# Minibinder mutations against a bacterial group II truncated hemoglobin

The target is a bacterial group II truncated hemoglobin.

Target sequence: MNGYGNDMSPYHAAGELAGVTSLVDAFYSNMDTFPEACVIRKMHPEDLTEARKKLTYFLCGVLGGPRLYIDHYGPVNLPDFHRKFPIGTEERDAWMLCMQHAIAVQPYEISFKEFLLARLWVPAERIRMVNTIQTSQLRSPRKRQDFRASRSENVHEPSDFLAV

Starting binder: SEELSQDEFYREQARLQKRLNRLYQEFLAEAKAEDGDEEEIEELLEAIKEAYEEMKELDKKFGKSDNSYFVDLLEDDLEFLSSF

Backbone model:
């Protein structure tokens, strides 16, 4: 039985579904207003309702809560549309800036804010790196020919950035 | 020692995660480099595994009996990195 009610998990420290929802609302409010986020904002549809839901569900799972993203949206495939939106260091940093400010306004202890920001860098960087690999093709080691062998569909897709 | 407060737990988790993030960057840069050093790639992967084990040990010291889903996601990231 998966215990997403575990009091010791980061999911509980974040305030569970309601707290993660508040965090994501603040995050997308920052994306709407920060000049640094202009490019990643344009990668999203005008209506952010679905993007908020996707990111909320994704973060619940990342934090040790229920795996709502997989349950609702299924496994994530790398669709060709990812090549339409280059994701570089600037886009990763803009995403992290929006998240940093969203975390800052939450009623979290400072140590948890620091942990959460550091933890969320991993999926942001992996999205950048996967985008870079797909466009460059500079290294092709023998083991890397099975590139689709990645098993974590939710953490590694630019679609979590782009929503819809 | 054995009496980590919740604040100390998250401070240590943040420290380990920041170290892990730096190792991820170094690993990916070396794995993508045209002249990347296979021995250094292996050493970086081992350092990542060690940091991951330290995070698991920290969870045990805080008194958790259950692995969090967050630990499972780190395992998925490690599997991806190991494919390089």
């Amino acid at each position: 039985m998966n215990g997403y009610g575990n009091d010791m998990s980061p999911y509980h420290a974040a305030g569970e579904l309601a707290g993660v929802t508040s965090l994501v609302d603040a995050f997308y409010s920052n994306m709407d207003t920060f000049p640094e986020a202009c490019v990643i904002r344009k990668m999203h549809p005008e209506d952010l309702t679905e993007a908020r839901k996707k990111l909320t569900y994704f973060l619940c799972g990342v934090l040790g809560g229920p795996r709502l993203y997989i349950d609702h949206y299924g496994p994530v495939n790398l669709p060709d549309f990812h090549r339409k939106f280059p994701i570089g260091t600037e886009e990763r940093d803009a995403w992290m800036l929006c998240m940093q400010h969203a975390i800052a306004v939450q009623p979290y202890e400072i140590s948890f804010k620091e942990f959460l920001l550091a933890r969320l860098w991993v999926p942001a960087e992996r999205i950048r790196m996967v985008n870079t690999i797909q466009t460059s093709q500079l290294r092709s080691p023998r083991k890397r020919q099975d590139f689709r062998a990645s098993r974590s569909e939710n953490v590694h897709e630019p679609s979590d950035f782009l929503a819809v | 020692s054995e009496e980590l407060s919740q604040d100390e737990f998250y401070r240590e988790q943040a420290r380990l995660q920041k170290r892990l993030n730096r190792l991820y960057q170094e690993f990916l840069a070396e794995a993508k480099a045209e002249d990347g050093d296979e021995e250094e790639i292996e050493e970086l992967l081992e350092a990542i595994k060690e940091a991951y084990e330290e995070m698991k040990e920290l969870d045990k010291k805080f008194g958790k009996s259950d692995n969090s889903y967050f630990v499972d996601l780190l395992e998925d990231d490690l599997e991806f990195l190991s494919s390089f």

All structures and binding effects here are computed predictions, not measurements.

## Binder helices 1 and 3

The first mutant combines Q17E, Y24Q and S68E. Binder Q17 rests against target A118 and R119, Y24 against target W121, and S68 has no steady partner. Modelling estimates that these mutations greatly diminish binding. No reliable pose emerges, though losing the aromatic contact with W121 may contribute.

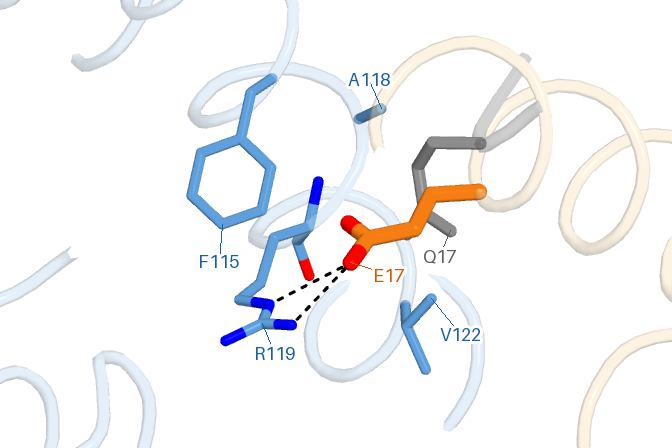
Q17E beside target F115, A118, R119 and V122, with the old side chain gray, the new one orange and target residues blue. Each close-up shows one of several predicted models, with close polar atoms joined by dashes; a bond that most other predictions lack is treated as absent in the text.

Next come D7E, L74P and E79L. Binder D7 hydrogen-bonds to target S111 near E109, E79 grazes target R151, and L74 has no stable contact. The predicted interaction is severely undermined. The complex cannot be placed confidently, perhaps because proline disrupts helix 3.

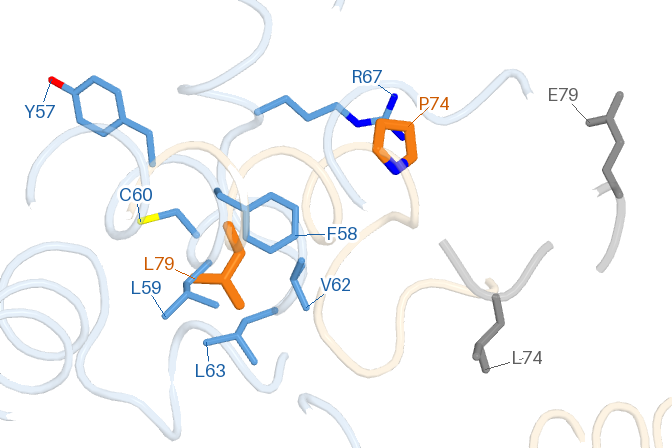
E79L and L74P, overlaid on the earlier pose, with target F58, V62, L63 and R67.

A31Q replaces a residue that brushes target R139, and L74N removes the same leucine. In this mutant, the modelled interaction is much weaker, and its pose is uncertain. Two failures involving L74 suggest that it supports the binder's fold, though neither isolates it.

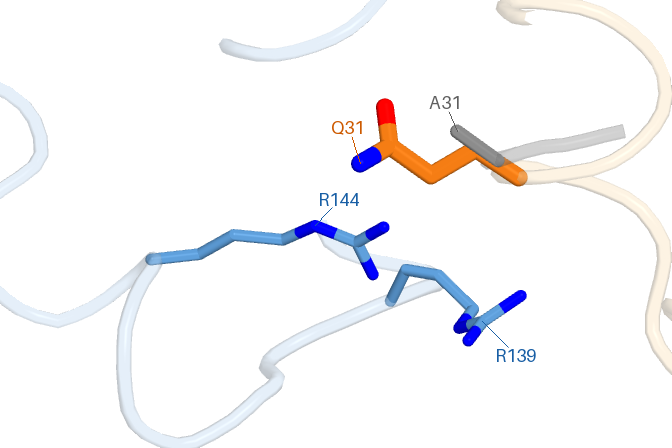
A31Q, overlaid on the earlier pose, near target R139 and R144.

Q17W, L73F and D77T alter the contact with target A118 and R119, a light touch on V62 and a salt bridge to R126, respectively. Predicted affinity comes out behind the running best, still the starting design. W17 adds target F115 and V122, F73 meets V122, P123 and R126, and T77 hydrogen-bonds to R126. The extra packing may not repay the lost charge pair.

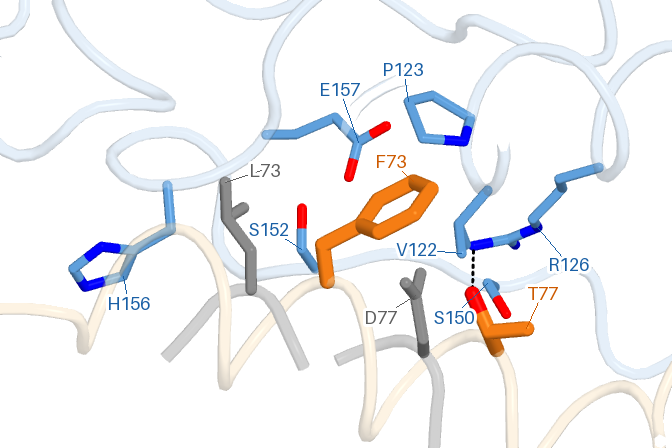
L73F and D77T with target V122, P123 and R126.

## Around target G61, R67 and F115

Q17E, at target A118 and R119, is now paired with Y69E, whose tyrosine lies against target G61, V62 and R67. The model estimates diminished binding. E17 gains a salt bridge to R119, while E69 exchanges V62 for target I70. These contacts do not clearly explain the decline.

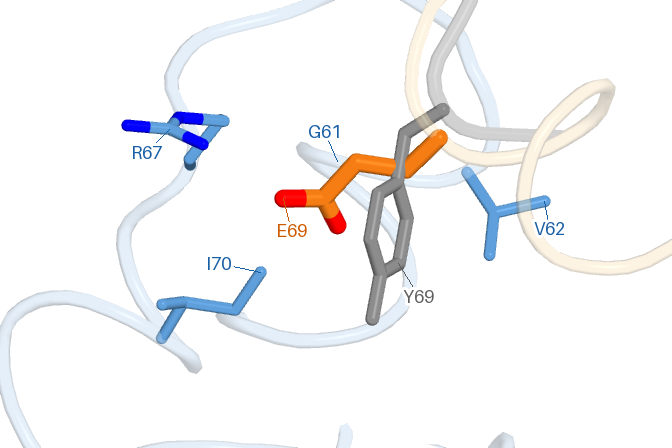
Y69E with target G61, V62, R67 and I70, the old binder overlaid on the new pose.

Q17K, F62L and F84W change residues touching target A118 and R119, M8, and I133, respectively. Together they sharply undermine the computed interaction. No dependable pose results, but repulsion between the lysine and R119 is one possible cause.

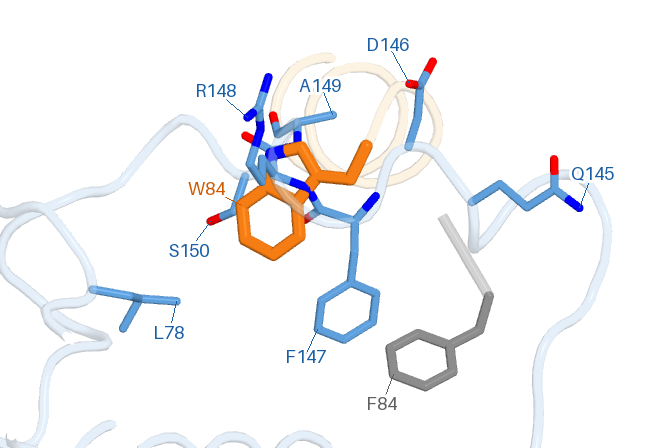
F84W, overlaid on the earlier pose, near target Q145, F147 and R148.

D7S and L28V shorten the residues that hydrogen-bond to target S111 and cover target M129. In this mutant, the predicted interaction is weakened. V28 keeps M129, but S7 only skims S111, and the shifted binder loses the bridge from its E38 to target R139. The lost polar contacts may account for the drop.

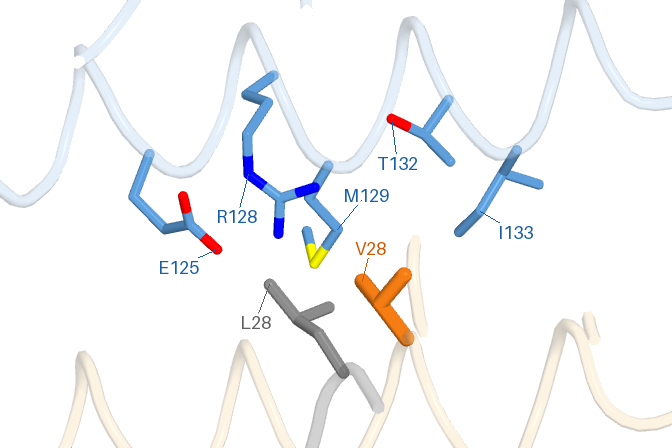
L28V with target E125, R128, M129 and I133.

K64P alters a loop residue without a steady partner, Y69D removes the ring on target G61, V62 and R67, and L73T replaces a marginal V62 contact. Expected affinity comes out about even, and the starting design stays. D69 forms a salt bridge with R67, and binder D77 gains one with target R119. These may offset the lost packing, so the tyrosine appears replaceable.

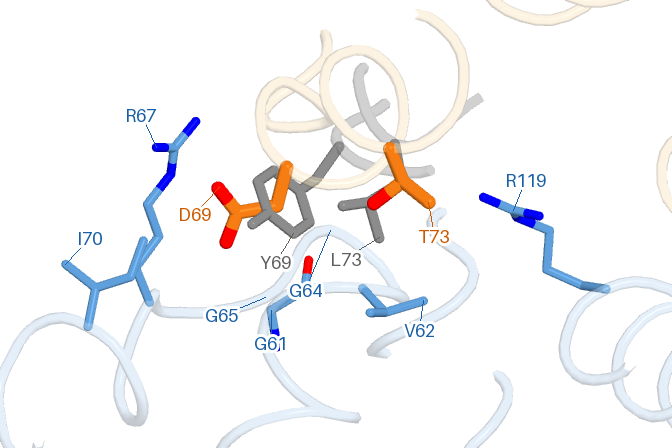
Y69D and L73T with target G61, V62, R67 and R119.

Q13Y changes a residue lying on target F115, while K64I and S68I change loop residues with no consistent contacts. Modelling indicates diminished binding. Y13 also reaches target A118 and R119, and I64 meets target P10. However, binder Q17 loses R119 and binder Y10 loses target A13, suggesting that new contacts displace useful ones.

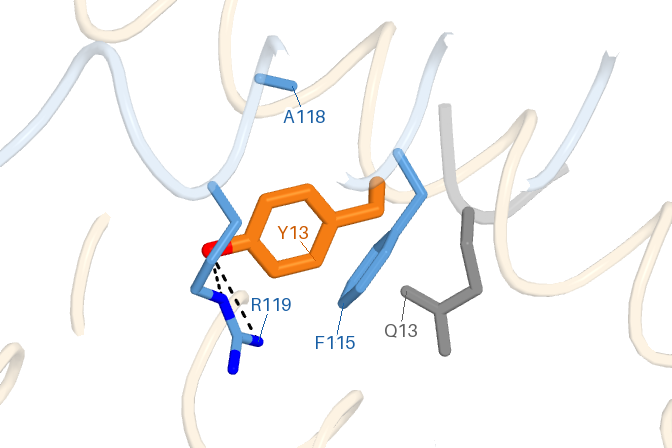
Q13Y with target F115, A118 and R119.

## Around target R119, W121 and M129

Q25E, K32V and F62M replace residues that lie on target W121, brush Q137 and L138, and touch M8, respectively. The predicted interaction is greatly reinforced, and this mutant becomes the running best. E25 retains W121 and adds a salt bridge to target R92, V32 settles on target M129, and M62 keeps M8. As the pose shifts, binder K18 pairs with target E114. Better charge pairing and a nonpolar partner for M129 are plausible causes, but no mutation is tested alone.

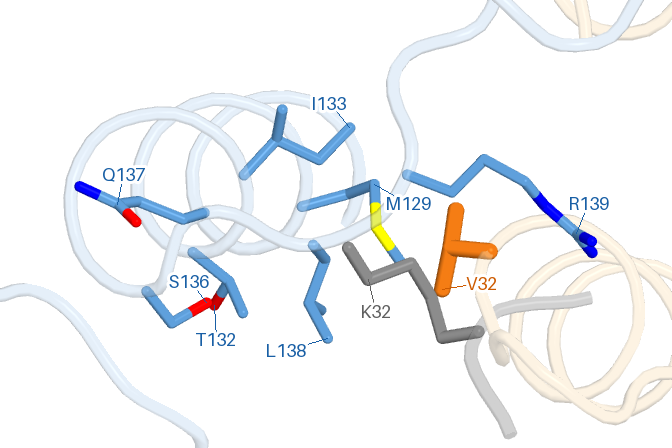
K32V with target M129, I133, Q137 and L138.

On this new background, Q13L and L73F change residues against target F115 and R119. The modelled interaction is essentially preserved, and neither mutation is kept. Both contacts persist, and F73 adds target V62 as binder Y69 loses it, so the gain and loss may cancel.

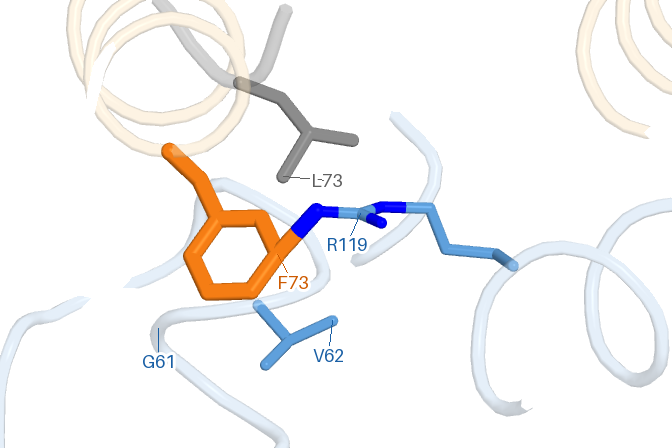
L73F with target G61, V62 and R119.

Q17E and D77I both alter partners of target R119: Q17 hydrogen-bonds to it while touching A118, and D77 forms a salt bridge. Predicted affinity falls far behind the running best. E17 takes over the bridge and I77 lies on target R126, but binder Y24 leaves target W121 and the K18 pairing with target E114 breaks. Supplying the charge from position 17 may pull helix 1 out of place.

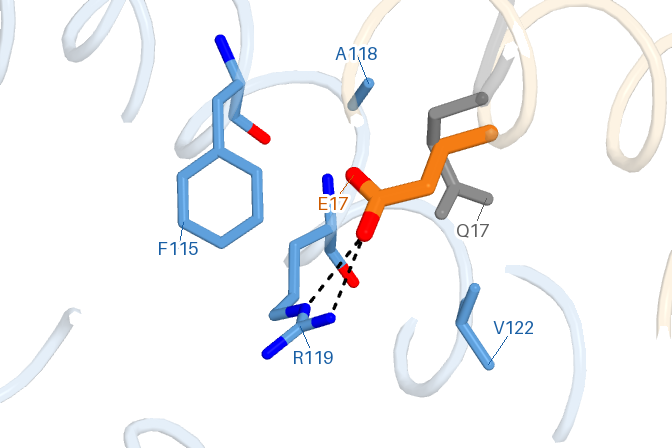
Q17E with target F115, A118, R119 and V122.

## The binder's C-terminus and periphery

V32H and F80E replace residues resting on target M129 and R126, and S83M changes one with no regular partner. The model estimates reduced binding. H32 only grazes target T132 and S136, E80 target R151, and M83 target K143. Giving up two packed nonpolar side chains probably explains the loss.

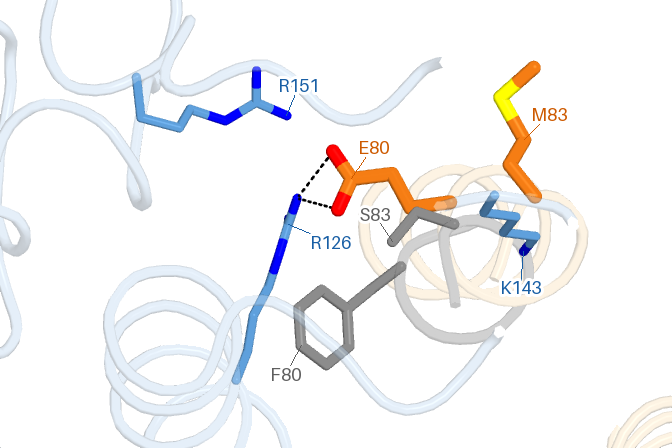
F80E and S83M with target R126, K143 and R151, the old binder overlaid on the new pose.

Q17A and F84A trim away side chains that contact target A118 and R119, and P141, respectively. Due to these mutations, the computed interaction is strongly undermined. A17 keeps only A118, A84 hardly reaches the target, and binder N21 loses its hydrogen bond to the A118 backbone. Alanine is likely too short at one or both sites.

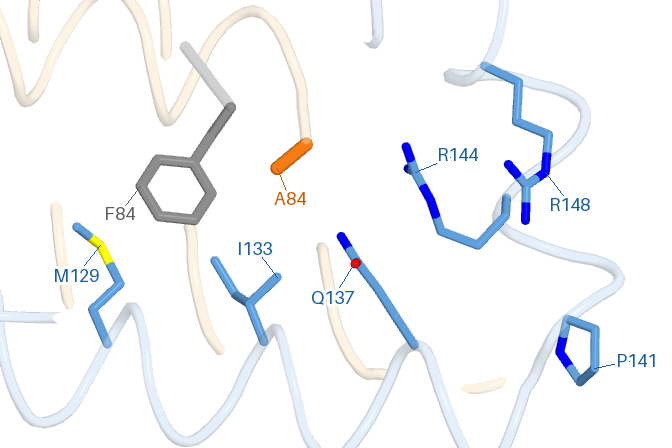
F84A with target M129, I133, Q137 and P141.

Q13F, F80E and F84M alter the contacts with target F115, R126 and P141. In this mutant, the predicted interaction is far weaker. F13 stays on F115 and M84 moves to target I133, but E80 makes only glancing contact with R126 and V130. Even near an arginine, glutamate seems a poor substitute for the ring.

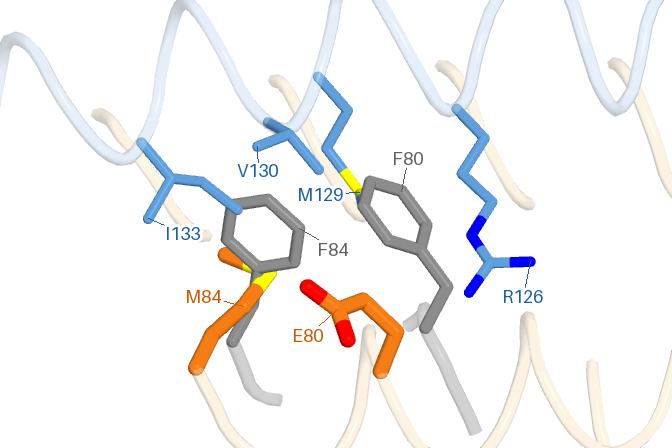
F84M and F80E with target R126, M129, V130 and I133, the old binder overlaid on the new pose.

L4G removes a side chain with no lasting contact, and E42G one that brushes target F147. Expected affinity is roughly level with the running best, which is retained. Neither glycine has a steady partner, consistent with both positions being peripheral.

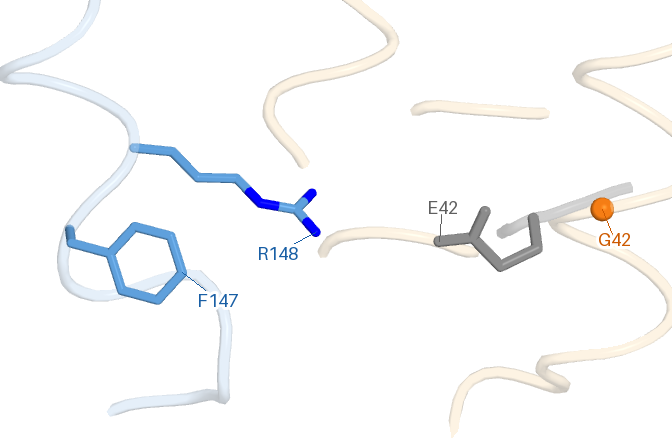
E42G near target F147 and R148.

E79K, F80Q and F84K change residues that skim target N154 and V155, lie on R126, and lie on P141, respectively. Modelling points to diminished binding. None of the replacements holds a stable contact. Both rings are gone, and lysines probably suit this arginine-rich surface poorly.

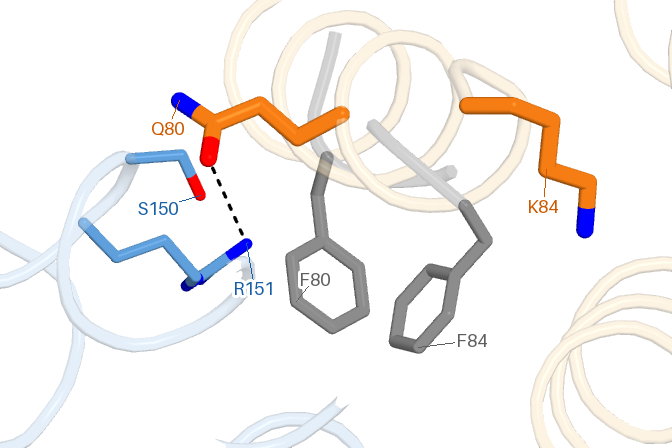
F84K and F80Q with target S150 and R151, the old binder overlaid on the new pose.

Y69A removes a ring touching target P10, V62, L63 and G64, along with a hydrogen bond to the V62 backbone, while F80Y modifies the ring on target R126. The predicted interaction is reinforced, and both mutations are kept. A69 sits against target G61 with a backbone-to-backbone hydrogen bond, Y80 lies on target M129, I133 and F147, and binder D66 pairs with target R119. The smaller residue may let helix 3 approach closely while the tyrosine finds a nonpolar patch, though their effects are not separated.

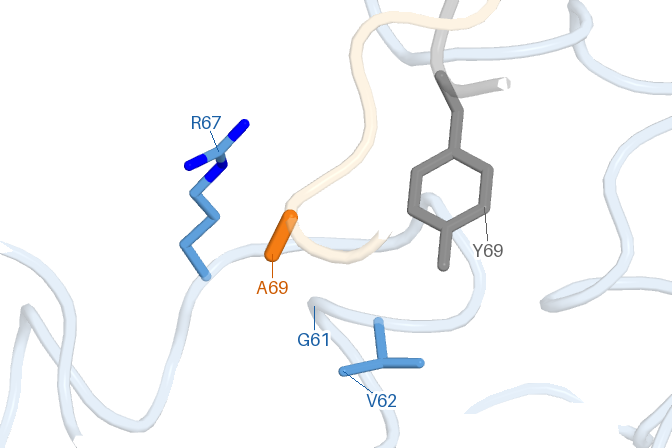
Y69A with target G61, V62 and R67, the old binder overlaid on the new pose.

## What the predictions favor

The best design carries Q25E, K32V, F62M, Y69A and F80Y. Its interface is confidently modelled, and its predicted binding is far better than at the start.

Final binder: SEELSQDEFYREQARLQKRLNRLYEEFLAEAVAEDGDEEEIEELLEAIKEAYEEMKELDKKMGKSDNSAFVDLLEDDLEYLSSF

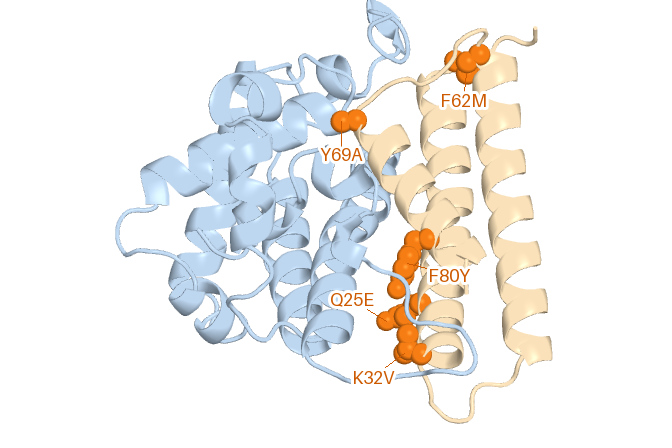
The whole complex, with the target pale blue, the binder pale orange and the mutated side chains as orange spheres.

The predictions favor a helix 1 that covers target F115, A118, W121 and M129, using aromatic Y10 and Y24, nonpolar A14, L28 and V32, and neutral polar Q17 and N21. On helix 3, they favor an aromatic residue at position 80 and accommodate a small one at 69, against target G61. Acidic binder residues meet the surrounding target arginines: E25 with R92, E38 with R139 and R142, D66 with R119, D72 with R67, D76 and E79 with R151, and D77 with R126.

Because mutations are always combined, the cautions are inferences. The predictions disfavor replacing binder Q17, L74 or F84, removing the charge at 77, or putting glutamate or glutamine at 80. An added contact or salt bridge appears worthwhile only when the existing packing along helix 1 survives.